Single and paired changes in a nanobody designed against ribosomal protein bL21

The target is bacterial large ribosomal subunit protein bL21: MFAVIRTGGKQYRVAENDVIKIEKLAGEPGDAVSFGEVLMIGGEGDAKIGAPLVEGATVQAEVVEQMRNKKVIIFKKRRRQNSRRKNGHRQHQSIVRITGISA

Starting nanobody, numbered sequentially rather than by an antibody scheme: EVQLVESGGGVVQPGGSLRLSCAASGFTISRYPMYWYRQAAGIERELIASIPISGYTRYADSVKGRFTISRDNSENTMYLQMNSLRAEDTGLYYCVKSEILREGVEPPPKVWGQGTLVTVSS

A model of the two together, with the target as the first chain:
């Protein structure tokens, strides 16, 4: 069984025990998360397709880690005075494990 | 009304063992992430063990291999088995319930018990 969820403006196809990177959520590692925007459930019996959301469906997850991506900066100029690595351009992402799909 | 009542604290010699209990009421313990925190004198509270809804337990490095978190859903009770106790394990131990996070909603604060004191001394 799988679901398609929307969170942080992006869609993810997920199944139980999947580990995904998503836009930052508040929370600490171990915290439970409920995703309420379920667009589709499939893979067992008849598919449930949302219009736009599957009514009453949720996807449960748990926070694994809060992390920052490193940003690669492409320089168009030949150099800058402070051309060493920039801090502060990192985006925060959350790593979550899918723990269940409820319909 | 949500309540958490810790018990099982006491005085124990170094190398000894204790089992702490956290009796929960007002909610079903298996439907929420649960935690043990401890606080030594003059130090901020430290998260030492967690049991998420999934049951995948996590531990602080300071207690790995010595402490075991568990729950008994039929008794609505969480436990902390503490083995090979050391003087630095002395402190007030808190049972903590978290809420389920939802996008776009400010989560309520975690619910804390009153704590049970563990003293490890000769």
């Amino acid at each position: 069984m799988f679901a398609v969820i929307r969170t942080g403006g992006k869609q993810y196809r997920v199944a139980e025990n999947d580990v995904i990177k998503i836009e930052k959520l508040a929370g600490e590692p171990g915290d439970a998360v409920s995703f309420g925007e379920v667009l589709m459930i499939g893979g067992e019996g008849d598919a449930k397709i949302g219009a736009p959301l599957v009514e009453g469906a949720t996807v449960q997850a748990e926070v694994v880690e809060q992390m920052r991506n490193k940003k690669v900066i492409i320089f168009k100029k030949r150099r800058r005075q402070n051309s060493r690595r920039k801090n502060g351009h990192r985006q925060h992402q959350s790593i979550v494990r899918i723990t269940g799909i409820s319909a | 009304e949500v309540q958490l009542v810790e018990s099982g604290g006491g005085v124990v010699q170094p190398g000894g063992s204790l089992r702490l209990s956290c009796a929960a009421s007002g909610f079903t313990i298996s439907r929420y992430p649960m935690y043990w925190y401890r606080q030594a004198a003059g130090i901020e509270r430290e998260l030492i063990a967690s049991i998420p809804i999934s049951g995948y337990t996590r531990y602080a490095d300071s207690v790995k291999g010595r402490f075991t978190i568990s729950r008994d859903n039929s008794e609505n009770t969480m436990y902390l088995q503490m083995n090979s106790l050391r003087a630095e394990d002395t402190g007030l131990y808190y049972c903590v319930k978290s809420e389920i996070l939802r996008e776009g909603v400010e989560p309520p604060p975690k619910v804390w018990g009153q704590g049970t004191l563990v003293t490890v001394s000769s």

All structures and binding outcomes here are predicted by computation, and none is measured.

1. Binder Glu103, in CDR3, is changed to Ala. The starting design has no reliable pose, so the glutamate's contacts are unknown. Predicted binding is improved, and this variant becomes the incumbent, the design on which further changes are made. Ala103 rests against target Phe35, whose nonpolar ring probably suits a methyl group better than a carboxylate.

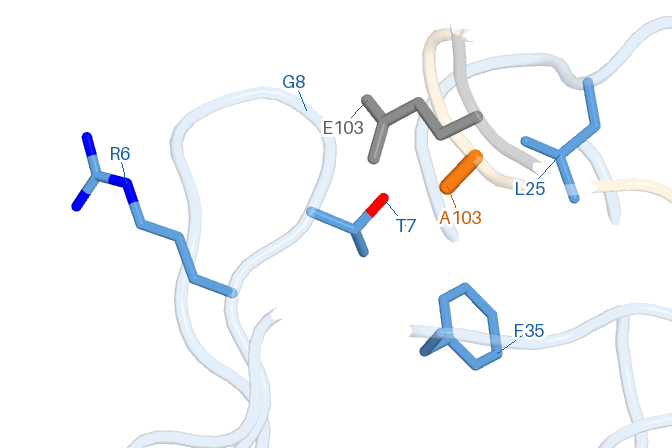
Glu103 to Ala near target Leu25 and Phe35, with the old side chain gray, the new one orange and target residues blue. Dashes in these pictures mark polar contacts in a single prediction; the text goes by what most predictions agree on, which may be fewer bonds.

2. CDR3 Ser98, which hydrogen-bonds to target Asp31, is changed to Lys. Predicted binding is essentially unchanged, and the incumbent stays. Lys98 forms salt bridges with target Glu28 and Asp31, but binder Lys110 loses its bridge to Asp31 and binder Ser54 its hydrogen bond to target Glu62. The gains and losses may cancel.

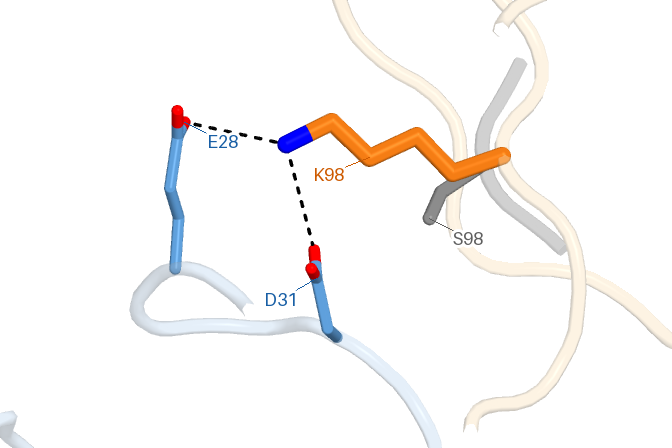
Ser98 to Lys, with target Glu28 and Asp31.

3. Pro33 to Phe replaces a CDR1 residue lying against target Asp31 and Ala32. The change is predicted to weaken binding greatly and is discarded. The nanobody can no longer be placed reliably, perhaps because a phenyl ring cannot fit where proline meets the target.

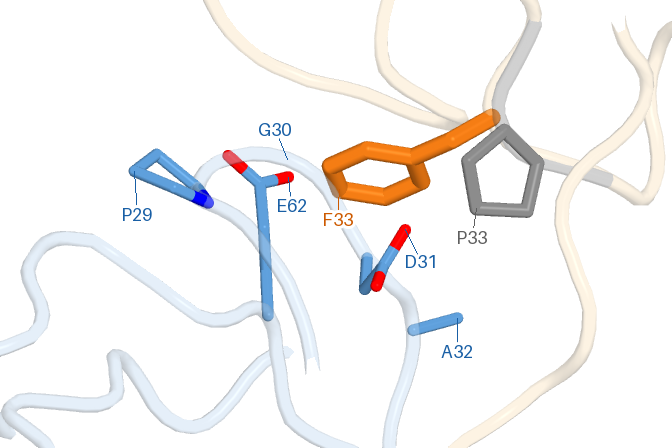
Pro33 to Phe, laid onto the incumbent's pose beside target Gly30, Asp31 and Ala32.

4. CDR3 Leu101 is changed to Ser. The leucine contacts target Asp31 and Val33, and its backbone pairs with that of target Ala32 and Ser34. The variant ranks about level and is not adopted. Ser101 keeps the pairing and trades the packing for a hydrogen bond to the Ala32 backbone, while binder Ala103 gains a backbone bond to Ser34. These bonds may offset the lost packing.

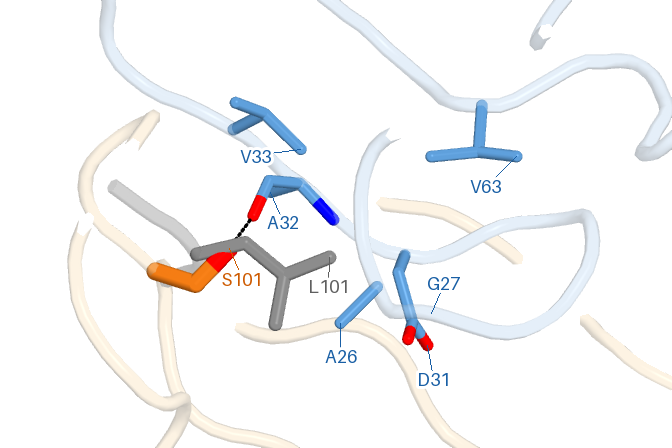
Leu101 to Ser, with target Asp31, Ala32 and Val33.

5. Arg102 to His alters a CDR3 residue that only grazes target Ser34. This is expected to reduce affinity, so arginine stays. Histidine touches Ser34 just as lightly. Binder Ala103 gains the backbone bond to Ser34, while binder Ile100 loses contact with target Val33, an exchange that does not clearly explain the result.

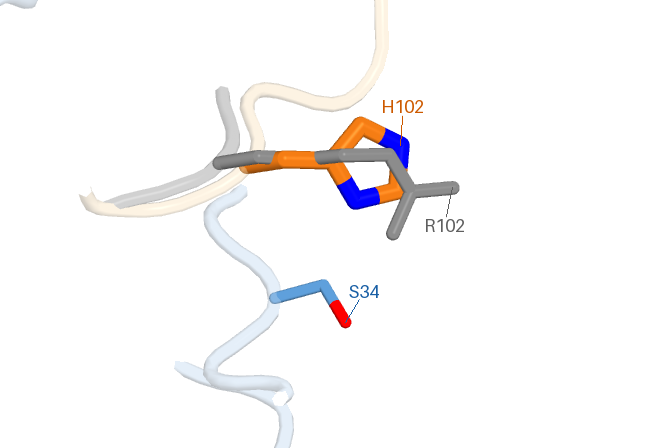
Arg102 to His beside target Ser34.

6. CDR2 Pro52, which sits against target Gly30 and Glu62, is changed to Asn. The variant ranks worse and is dropped. No dependable pose emerges; the larger, polar side chain may fit this close approach poorly.

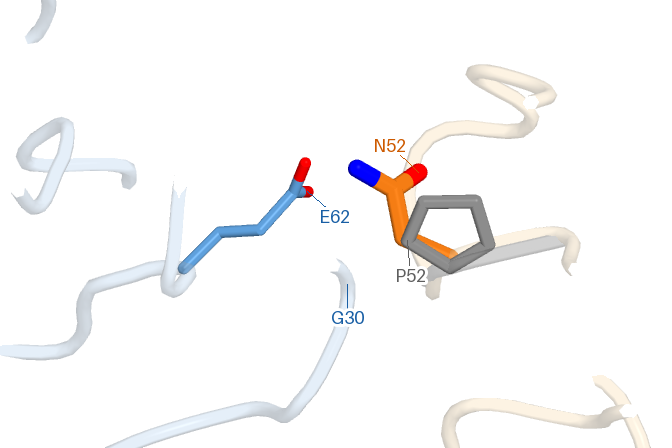
Pro52 to Asn, overlaid on the incumbent's pose with target Gly30 and Glu62.

7. Leu101 to Val shortens the binder side chain that contacts target Asp31 and Val33. No clear change in affinity is expected, and leucine remains. Valine retains Val33 packing and the backbone pairing but loses Asp31, while binder Ala103 again bonds to target Ser34. Tolerance of both serine and valine suggests that the backbone does much of the work here.

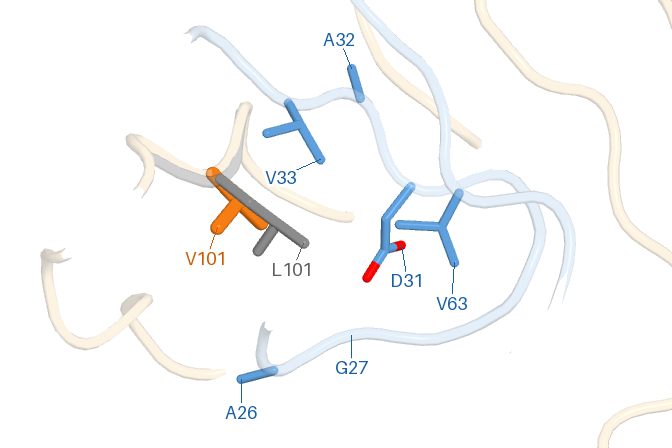
Leu101 to Val, with target Asp31, Ala32 and Val33.

8. CDR2 Arg58, which contacts target Pro29 and forms a salt bridge with target Glu62, is changed to Tyr. This is predicted to strengthen binding, giving a new incumbent. Tyr58 keeps the Pro29 contact without the bridge. Binder Ser50 and Ala103 gain hydrogen bonds to the target backbone at Pro29 and Ser34, respectively, while binder Ser54 loses its Glu62 bond and binder Ile100 leaves target Val33. Aromatic packing against proline, with the added bonds, plausibly outweighs the losses.

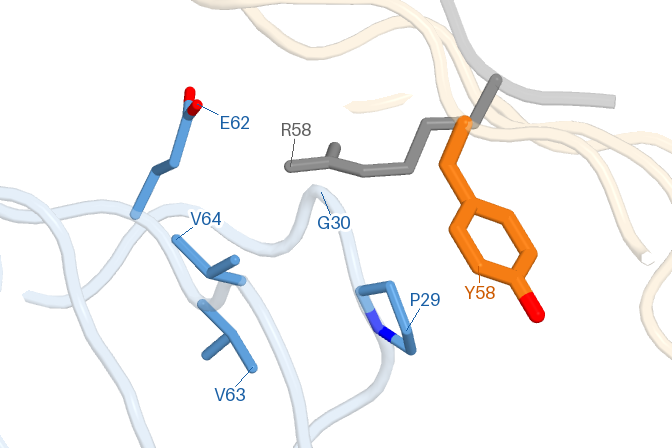
Arg58 to Tyr, with target Pro29, Gly30 and Glu62.

9. Ser54 to Thr alters a CDR2 residue in marginal contact with target Glu62, Arg97 and Thr99. Predicted binding is about the same, so the incumbent stands. Thr54 hydrogen-bonds to Glu62 through backbone and side chain, and also to Arg97. These bonds may merely replace those made with water.

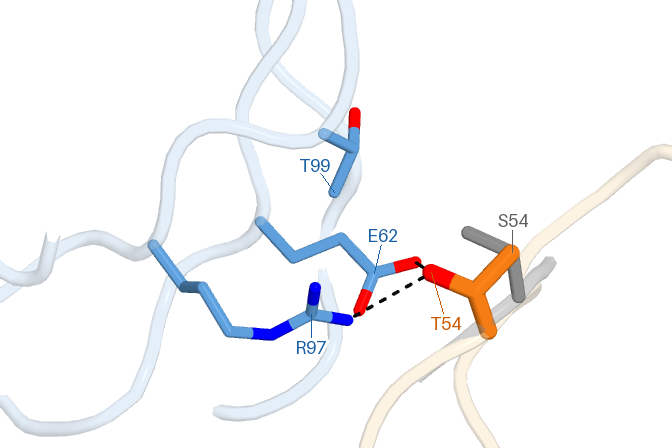
Ser54 to Thr, with target Glu62, Arg97 and Thr99.

10. Binder Leu101, still against target Asp31 and Val33, is changed to Tyr. The change is expected to enhance affinity and is carried forward. Tyr101 preserves the packing and backbone pairing and adds hydrogen bonds to target Asp31 and the backbone of target Ala26. Binder Ala103 now reaches target Leu25, although binder Ser98 loses its Asp31 bond. Tyrosine probably helps by combining a packing surface with a far-reaching hydroxyl.

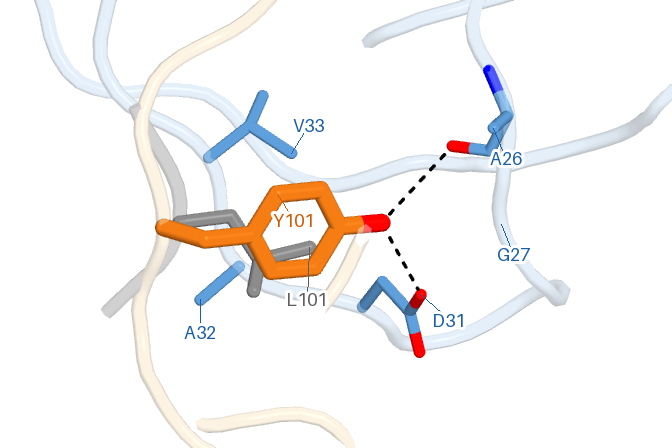
Leu101 to Tyr, with target Ala26, Asp31 and Val33.

11. CDR3 Lys110, salt-bridged to target Asp31, is changed to Arg. Predicted binding is reduced, and lysine is retained. Arg110 keeps the bridge and adds contact with target Glu28, but binder Ala103 parts from target Leu25. The broader guanidinium group may disturb how the loop sits.

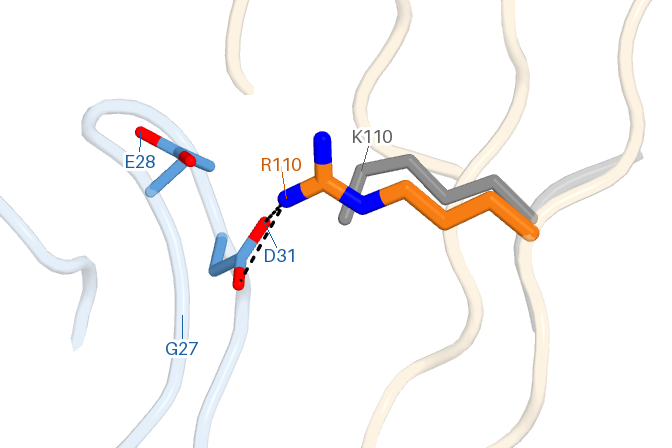
Lys110 to Arg, with target Gly27, Glu28 and Asp31.

12. Two CDR2 changes come together, Pro52 to Asn and Ile53 to Lys. The proline contacts target Gly30 and Glu62, and the isoleucine brushes target Ala32. The pair is expected to hurt binding, and neither is kept. Asn52 contacts and hydrogen-bonds to Glu62 but leaves Gly30, while Lys53 finds no lasting partner. Binder Tyr56 gains contact with target Arg97, and binder Gly55 loses its backbone bond to Glu62. The loop may have shifted, but neither change can be blamed alone.

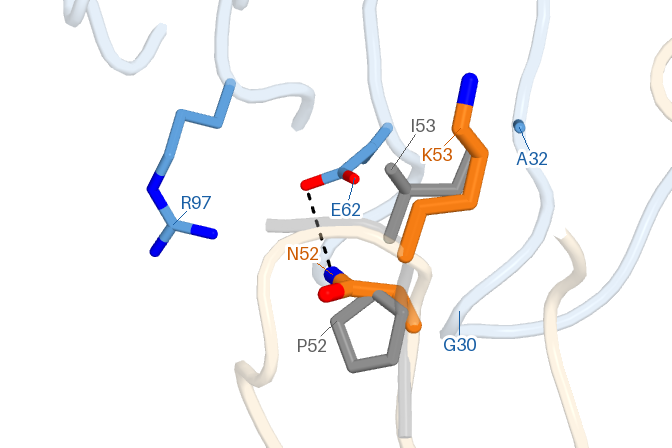
Pro52 to Asn and Ile53 to Lys, with target Gly30, Ala32, Glu62 and Arg97.

13. Binder Ile53, lightly touching target Ala32, is changed to Tyr. This variant ranks far worse and is set aside. Tyr53 hydrogen-bonds to target Thr99, but binder Gly55 loses its bond to target Glu62 and binder Ala103 its contact with target Leu25. Accommodating the ring may displace both CDR2 and CDR3.

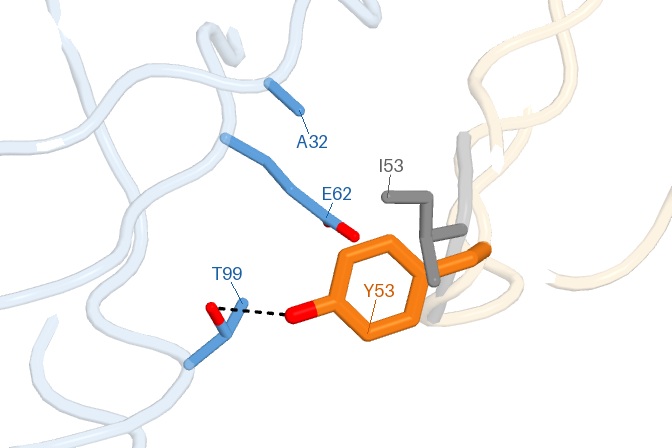
Ile53 to Tyr, with target Ala32, Glu62 and Thr99.

14. Tyr56 to Arg in CDR2 is combined with Arg102 to Phe in CDR3. Tyr56 has no consistent target contact, and Arg102 skims target Ser34. Together the changes are predicted to strengthen binding, and both enter the incumbent. Arg56 only just reaches target Glu62, whereas Phe102 lies against target Ser34 and Gly36. The ring's added packing is a plausible cause, though neither change is tested alone.

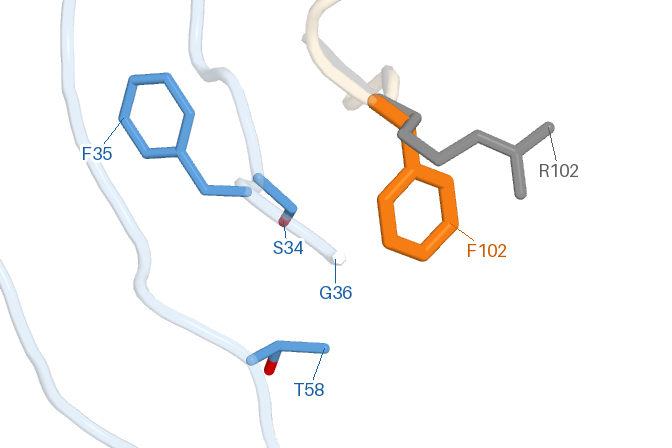
Arg102 to Phe, with target Ser34, Phe35, Gly36 and Thr58.

15. Binder Pro52, against target Gly30 and Glu62, is changed to Ser. Predicted affinity holds roughly steady, and proline stays. Ser52 keeps both contacts and hydrogen-bonds to Glu62, while binder Ile53 and Arg56 settle against target Ala32 and Arg97, respectively. Set beside the asparagine results, this suggests that compactness matters more than the proline ring itself.

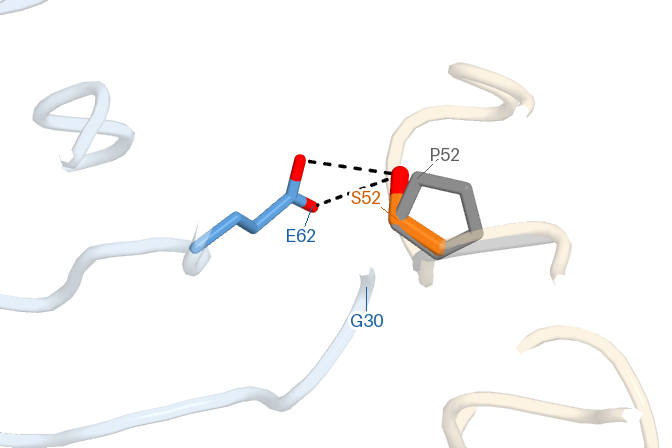
Pro52 to Ser, with target Gly30 and Glu62.

16. Lys110 to Arg is repeated on the present incumbent, where the binder lysine still pairs with target Asp31. The variant ranks worse and is rejected. Arginine again keeps the salt bridge and contacts target Glu28, this time with no loss elsewhere. The contacts do not explain the penalty, and the earlier loss at target Leu25 is unlikely to be its whole cause.

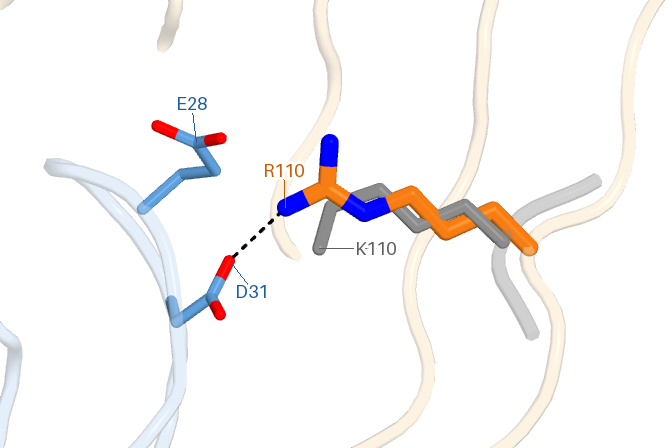
Lys110 to Arg, with target Glu28 and Asp31.

The best design overall is variant 14, carrying Tyr56 to Arg, Arg58 to Tyr, Leu101 to Tyr, Arg102 to Phe and Glu103 to Ala. It ranks far better than the start, and its interface is predicted with moderate confidence.

Final sequence: EVQLVESGGGVVQPGGSLRLSCAASGFTISRYPMYWYRQAAGIERELIASIPISGRTYYADSVKGRFTISRDNSENTMYLQMNSLRAEDTGLYYCVKSEIYFAGVEPPPKVWGQGTLVTVSS

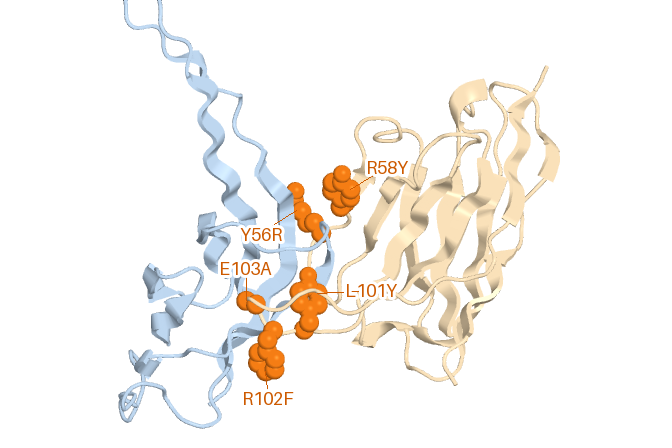
The final complex, with the target pale blue, the binder pale orange and side chains that differ from the start as orange spheres.

The predictions favor a binder that covers the target from Leu25 to Gly36 and pairs its CDR3 backbone with the strand at target Ala32 and Ser34. In CDR3 they prefer tyrosine at 101, for packing and hydrogen bonds together, and a small nonpolar residue at 103, facing target Leu25 and Phe35. Lysine at binder position 110 is the preferred charged partner for target Asp31, which also hydrogen-bonds to binder Tyr35 and Tyr101. Binder Phe102 is supported only in combination with Arg56.

Target Pro29 is best served by an aromatic ring at binder position 58, alongside binder Leu47 and Ser50. Near target Gly30, compact binder residues are favored: proline at 33, and proline or serine at 52, with the Gly55 backbone free to bond to target Glu62.

The predictions disfavor, in the binder, glutamate at 103, large rings at 33 or 53, asparagine at 52, histidine at 102 and arginine at 110. Extra polar contacts from binder positions 54 or 98 bring no clear predicted gain.